# A nanobody against a Clostridium immunity protein 30 domain

## The starting interface

The starting design is a 119-residue nanobody modelled against a helical surface of an immunity protein 30 domain-containing protein from Clostridium. All structures and binding outcomes here are computed, not measured.

Target: MQNNVDKLFIRLAKLFRTIEESGLTNVKLIEEKDIIDEFYNKSVSMVLRGKIPEHIDLILSFELTRAIRDNFDDEVIQCLILVKKLIEPIRNLKYDNIIEFAKVWASTEVYHEINDEILQKYVQRDFERGD

Starting binder: QVQLVESGGGLVQAGGSLRLSCAASGSIPSDNNMGWYRQAPGKQRELVAAISSKGYTYYADSVKGRFTISRDNAKNTVYLQMNSLKPGDTAVYYCNLLIFRGFRLSVYWGQGTQVTVSS

Co-folded model of the target and the binder:
Amino acid sequence: MQNNVDKLFIRLAKLFRTIEESGLTNVKLIEEKDIIDEFYNKSVSMVLRGKIPEHIDLILSFELTRAIRDNFDDEVIQCLILVKKLIEPIRNLKYDNIIEFAKVWASTEVYHEINDEILQKYVQRDFERGD
Amino acid sequence: QVQLVESGGGLVQAGGSLRLSCAASGSIPSDNNMGWYRQAPGKQRELVAAISSKGYTYYADSVKGRFTISRDNAKNTVYLQMNSLKPGDTAVYYCNLLIFRGFRLSVYWGQGTQVTVSS
């Protein structure tokens, strides 16, 4: 069974892949079904419009205040915080940040899907270069 | 243990100016975000302006060009200079402080200060 955190990590890994392989112009917003989707789309939209990292971080910090006021449960709040923490690493093509966070927060099954399938070519590329 | 105290509200004629202040006291990390919200009767509370500890700012469209947010980091104080005030700016204005400690977000609110703009 996939929970909100697992679903989010799959989406973020695929976002990275789209940006790295096809550029920002090929990134699409998702159909919004909940506040996590809305927050993801808001974050991605700001990246697409070229907002600087500091403005994105400020705006997202205050958007989180609304979710806390509206008593969303802790798991939802955690997902919003994960979006906020990972959107800039993803813009900067830091696949290893996605891997590190997934190892801690996602299920073992989803971590391996990300590391061994979705982002596999980037992990393998860095291994071969000997970083 | 964190307290926020707003001041500077009051009654002003349309076209006038007010300067709001909010002092934060207690154990406050240097990396924090401060902002101003407002709430008019019968309406939801809305973010008006925000400022990071590094000085990056955000403004709601309804106040751009008229309001200026600033801060004094040594005093943990945020200011809102409100110029060209309109009756639609009438609201209770609330100071807000956001602190991230890892994955924990702490949100602090002031008591609010009334701003009334008469025509």

Numbering is sequential along each chain and follows no antibody scheme. Binder residues Asn33, Tyr37, Leu47, Ala50 and Leu98 surround the target's Phe62. In CDR2, Tyr56 and Tyr58 lie along the target's Ile52–Ile59 stretch. CDR3 extends across the target's Leu64, Thr65 and Ile68, placing its Phe103 against Ile81, Leu82, Lys85, Phe101 and Trp105. Each trial makes one swap in the incumbent, the best design so far.

## Around target Phe62

Trial 1 tests p.Asn33Asp, and the prediction, in a word, is neutral. Like asparagine, the similarly shaped aspartate rests against the target's Leu58 and Phe62, so this CDR1 site seems to tolerate a negative charge. The starting design remains the incumbent.

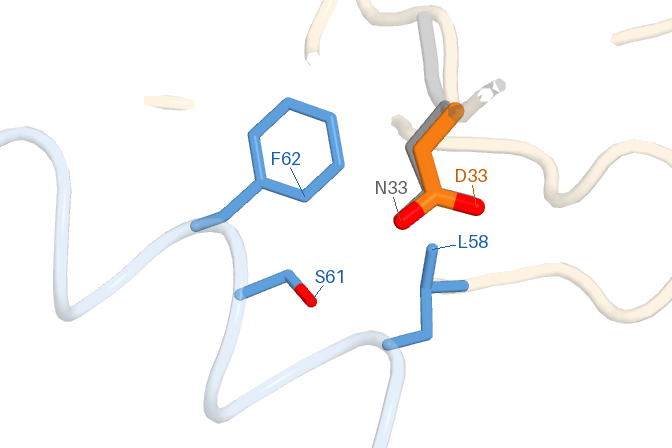
Binder p.Asn33Asp beside target Leu58, Ser61 and Phe62, with the old side chain gray, the new one orange and target residues blue. Here and below, any dashes link polar atoms that lie close in one sampled model; some don't hold up in repeat predictions, and the text doesn't count them.

Trial 2 places p.Leu98Phe in CDR3; predicted affinity drops sharply relative to the incumbent. Leucine fits against the target's Ser61, Phe62 and Thr65, whereas the variant cannot be placed reliably. A rigid ring may not fit this space, and leucine stays.

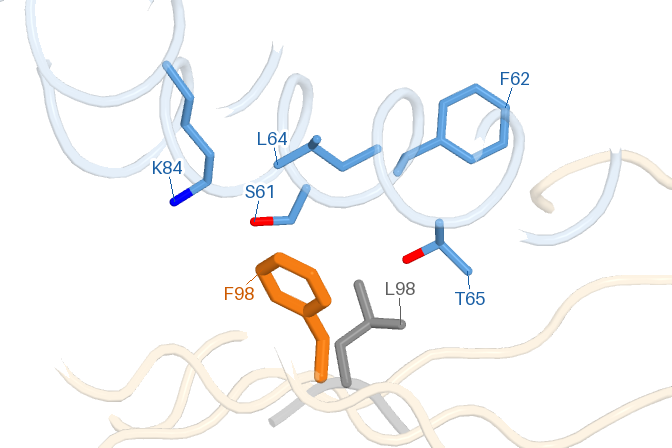
Binder p.Leu98Phe with target Ser61, Phe62, Leu64, Thr65 and Lys84.

With p.Asn33Gly introduced in trial 3, modelled affinity falls steeply, and no dependable binding mode emerges. Glycine removes the side chain that meets the target's Leu58 and Phe62 and may loosen the loop. Either effect could explain why aspartate is tolerated while glycine is discarded.

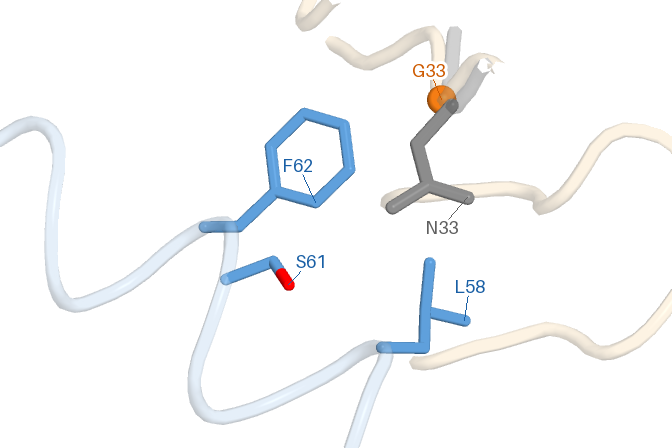
Binder p.Asn33Gly with target Leu58, Ser61 and Phe62.

In trial 4, p.Ala50Ile appears strongly detrimental to predicted binding. This CDR2 alanine touches the target's Leu58 and Phe62, but isoleucine keeps only Leu58. The binder's Asn33 and Leu98 also lose Phe62, and its Phe103 loses Leu82. The extra bulk probably pries the surfaces apart, so alanine is retained.

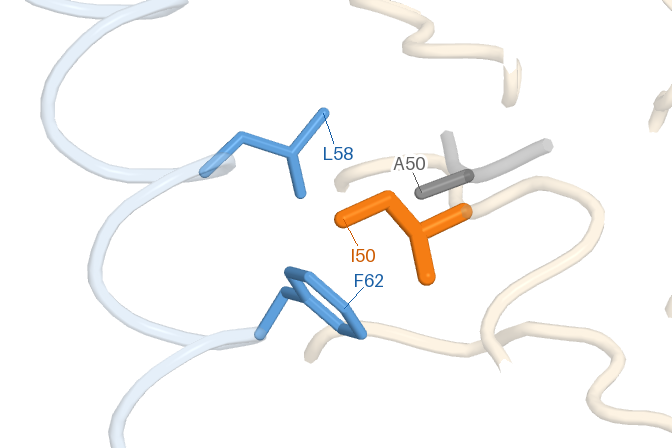
Binder p.Ala50Ile with target Leu58 and Phe62.

## The CDR2 edge

For p.Tyr56Asp, trial 5, the one-word forecast is worse. Tyrosine spans the target's Ile52, Glu54 and His55, while aspartate reaches only Glu54. The loss of the broad ring is a likely cause, perhaps compounded by like charges meeting. Tyrosine stays.

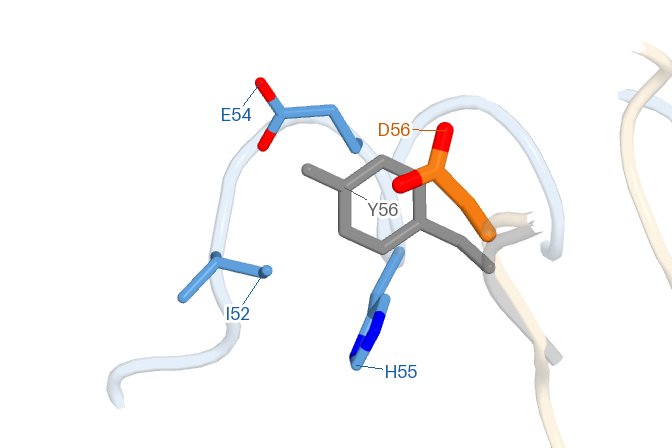
Binder p.Tyr56Asp with target Ile52, Glu54 and His55.

Trial 6 puts p.Tyr58Leu on the binder; computed affinity increases over the incumbent. Tyrosine contacts the target's Ile59, and leucine adds the target's own Leu58, although binder Ala50 loses touch with that residue. A branched aliphatic chain plausibly nests better against this nonpolar pair. The variant becomes the incumbent.

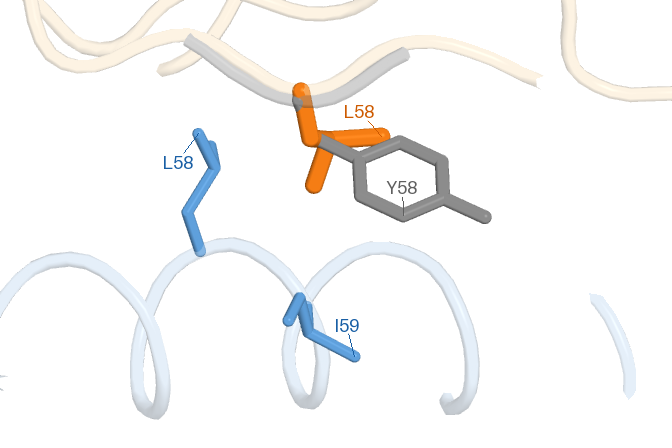
Binder p.Tyr58Leu with target Leu58 and Ile59.

## The central helix face

When trial 7 introduces p.Ala50Arg, expected affinity plunges. Alanine sits against the target's Phe62, but the arginine variant has no trustworthy placement. Since nonpolar isoleucine also fares badly, limited room is the simplest explanation, and alanine is kept.

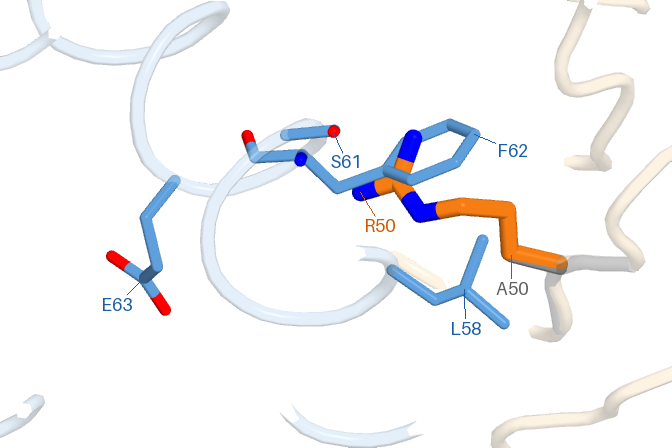
Binder p.Ala50Arg, laid onto the earlier design's pose, with target Leu58, Ser61, Phe62 and Glu63.

Trial 8, p.Leu98His, looks highly detrimental to modelled binding. Leucine lies against the target's Ser61 and Phe62. Histidine keeps Phe62 and forms hydrogen bonds to Thr65 and to both the side chain and backbone of Ser61, while binder Val107 loses Thr65. The new bonds do not rescue it. With the phenylalanine result, this suggests that rings suit the site poorly, and leucine remains.

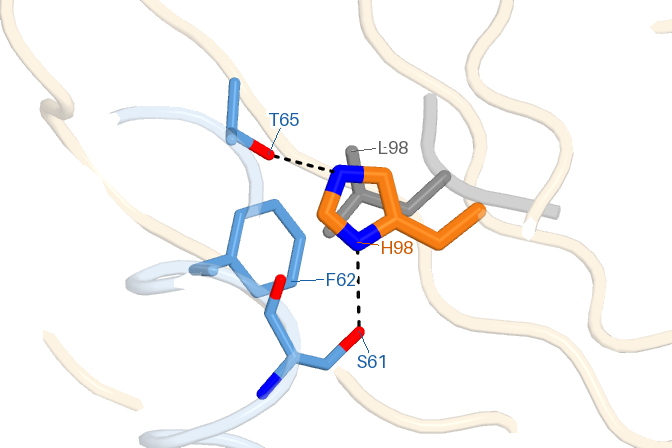
Binder p.Leu98His with target Ser61, Phe62 and Thr65.

## Beside target Glu54

Summed up in a word, p.Tyr56Asn in trial 9 is predicted to be worse. In the incumbent, tyrosine covers the target's Ile52 and Glu54; asparagine retains only Glu54. Because this side chain is uncharged, repulsion cannot account for both setbacks at the position, and reduced surface coverage is the likelier common cause. Tyrosine is kept.

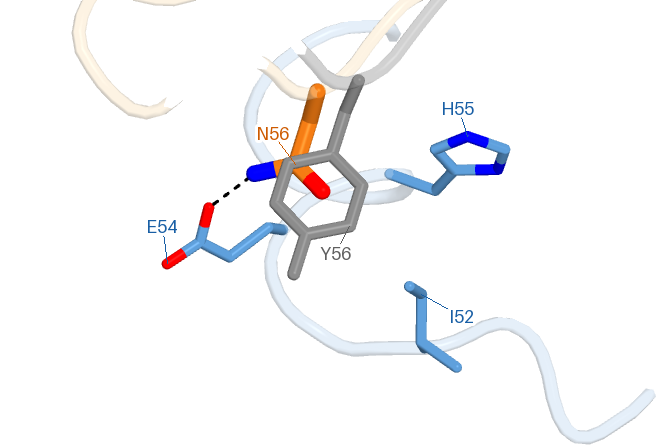
Binder p.Tyr56Asn with target Ile52, Glu54 and His55.

## The CDR3 tip and its flank

Trial 10 makes p.Phe103Leu; predicted affinity rises far above that of the incumbent. Phenylalanine by now touches the target's Lys85, Phe101 and Trp105. Leucine gives up Phe101, keeps the others, and gains Gln78, Ile81 and Leu82. The smaller, more flexible side chain probably settles more snugly into this largely hydrophobic pocket. The new incumbent carries p.Tyr58Leu + p.Phe103Leu.

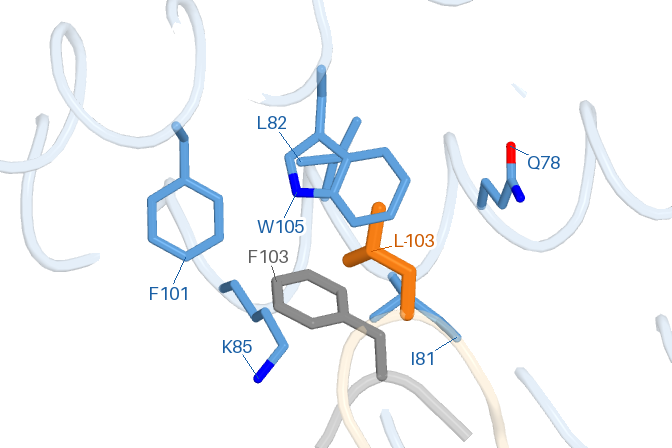
Binder p.Phe103Leu with target Gln78, Ile81, Leu82, Lys85, Phe101 and Trp105.

With p.Leu105Asp in trial 11, computed affinity falls heavily, and the binder's position becomes uncertain. The original leucine covers the target's Leu64 and Ile68. A carboxylate there would presumably shed water and lose hydrophobic contact with little in return, so leucine stays.

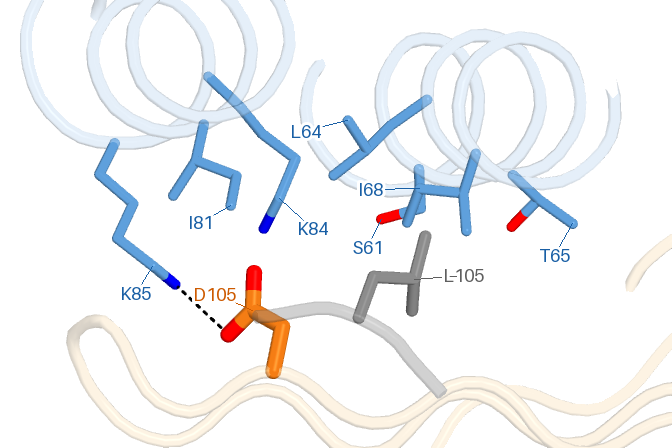
Binder p.Leu105Asp with nearby target residues, including Leu64, Thr65 and Ile68.

## The CDR1 and CDR2 margins

In trial 12, p.Asn33Asp, now on the updated incumbent, appears inconsequential for predicted binding. Both side chains touch the target's Leu58 and Phe62 and hydrogen-bond to Ser61. The preserved contacts fit the unchanged outcome, and the swap is not adopted.

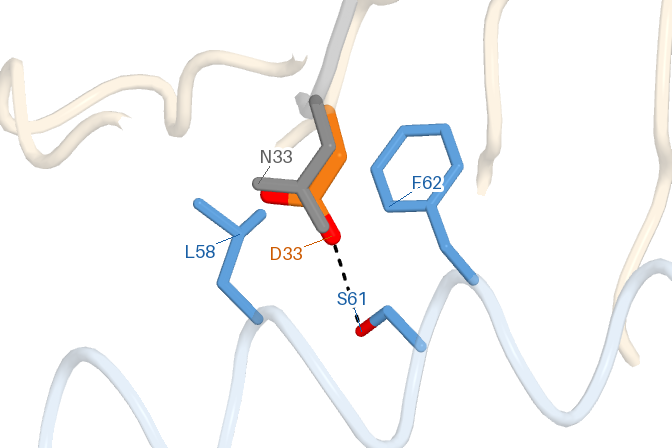
Binder p.Asn33Asp with target Leu58, Ser61 and Phe62.

The modelled verdict on p.Thr57Ile, trial 13, is neutral. Threonine and isoleucine both merely graze the target's His55 and Leu58, so added hydrophobicity probably has little surface to act on. The incumbent stands.

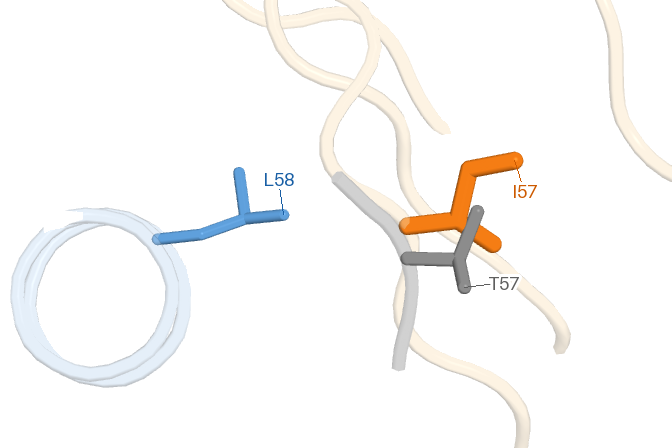
Binder p.Thr57Ile with target Leu58.

## The patches at target Trp105 and Phe62

Trial 14 installs p.Leu103Ile; expected affinity decreases relative to the incumbent. Isoleucine keeps the target's Gln78, Ile81, Leu82 and Trp105 but trades Lys85 for Phe101. The isomers are similarly hydrophobic, so branching closer to the backbone may spoil the fit. Leucine is retained.

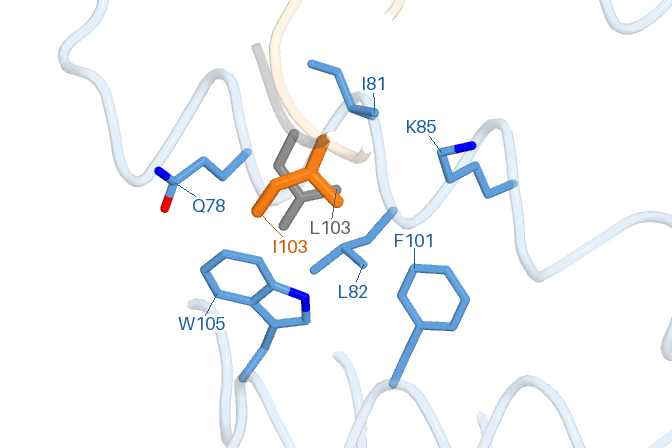
Binder p.Leu103Ile with target Gln78, Ile81, Leu82, Lys85, Phe101 and Trp105.

Once p.Gly35Ile is introduced in trial 15, predicted affinity falls. This CDR1 glycine only skims the target's Phe62, and isoleucine skims Thr65 instead. Binder Asn33 gains a hydrogen bond to target Asp57, while binder Tyr37 and Lys54 pick up Thr65 and Glu54, respectively. However, binder Asn33 and Leu98 both lose Phe62, and Leu98 also loses Thr65. Added bulk seems to shift the central packing, and glycine stays.

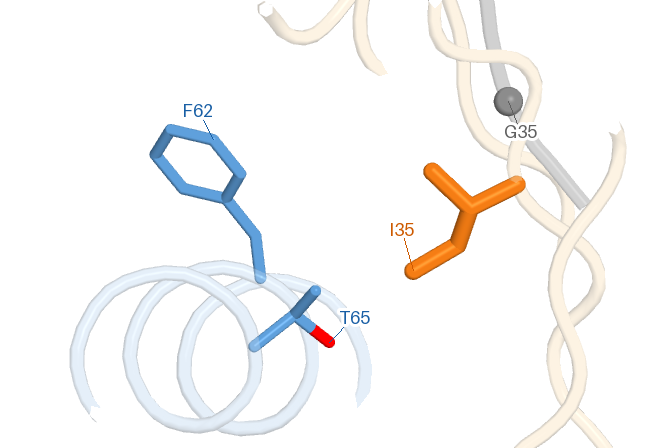
Binder p.Gly35Ile with target Phe62 and Thr65.

In trial 16, p.Leu103Tyr appears severely detrimental to computed binding. Tyrosine abandons the target's Gln78, Ile81 and Leu82 and lies against Lys85, Phe101 and Trp105, as phenylalanine did. A new backbone hydrogen bond from binder Arg45 to target Arg69 does not compensate. Aromatic rings seem to seat poorly here, and the swap is dropped.

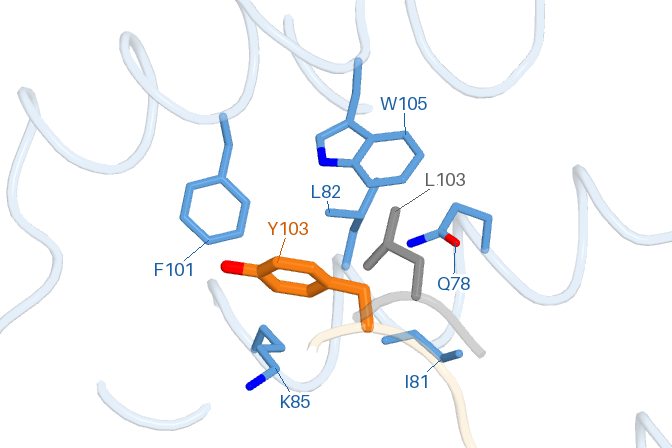
Binder p.Leu103Tyr with target Gln78, Ile81, Leu82, Lys85, Phe101 and Trp105.

For p.Leu103Asp, trial 17, the prediction is far worse. Of leucine's partners, aspartate keeps only the target's Trp105, to which it also hydrogen-bonds. The backbone of binder Gly102 gains a hydrogen bond to target Lys85, but binder Leu58 loses target Leu58 and binder Phe100 loses Ser61. Polar bonds apparently cannot replace nonpolar filling of the pocket, so leucine remains.

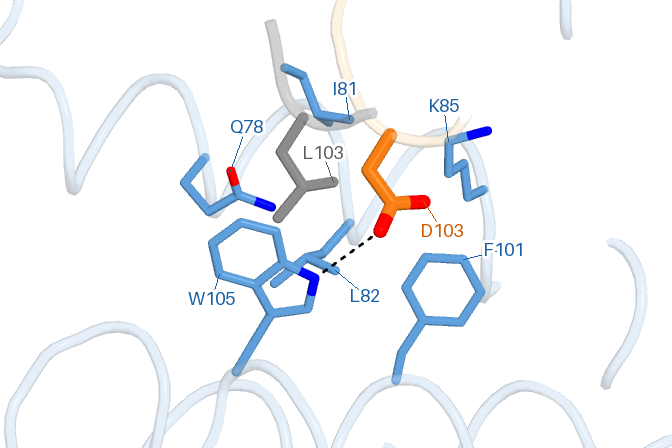
Binder p.Leu103Asp with target Gln78, Ile81, Leu82, Lys85, Phe101 and Trp105.

## The resulting interface

The best design carries p.Tyr58Leu + p.Phe103Leu. It is predicted to bind far better than the start, and its interface is modelled with confidence.

Final binder: QVQLVESGGGLVQAGGSLRLSCAASGSIPSDNNMGWYRQAPGKQRELVAAISSKGYTLYADSVKGRFTISRDNAKNTVYLQMNSLKPGDTAVYYCNLLIFRGLRLSVYWGQGTQVTVSS

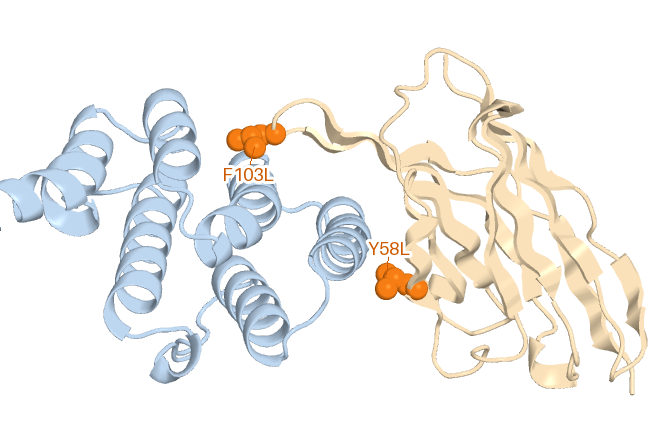
The whole final complex, with the target pale blue, the binder pale orange and side chains that differ from the start as orange spheres.

The predictions favor a closely fitted, mostly nonpolar interface. At binder position 103, leucine suits the pocket lined by the target's Gln78, Ile81, Leu82, Lys85 and Trp105 better than isoleucine, and far better than phenylalanine, tyrosine or aspartate. Leucine is also preferred at position 58, against target Leu58 and Ile59; at 98, against Ser61, Phe62 and Thr65; and at 105, against Leu64 and Ile68.

Around target Phe62, the models favor keeping binder Gly35 and Ala50 small, with asparagine or aspartate at 33. Position 56 does better with tyrosine than with short polar side chains, while 57 accepts threonine or isoleucine. Binder Tyr37, Leu47, Phe100 and Val107 also form part of the interface but are untested. The changes to avoid are added bulk near Phe62, glycine at 33, rings at 98 or 103, and negative charge on the hydrophobic patches, even when a swap brings new hydrogen bonds.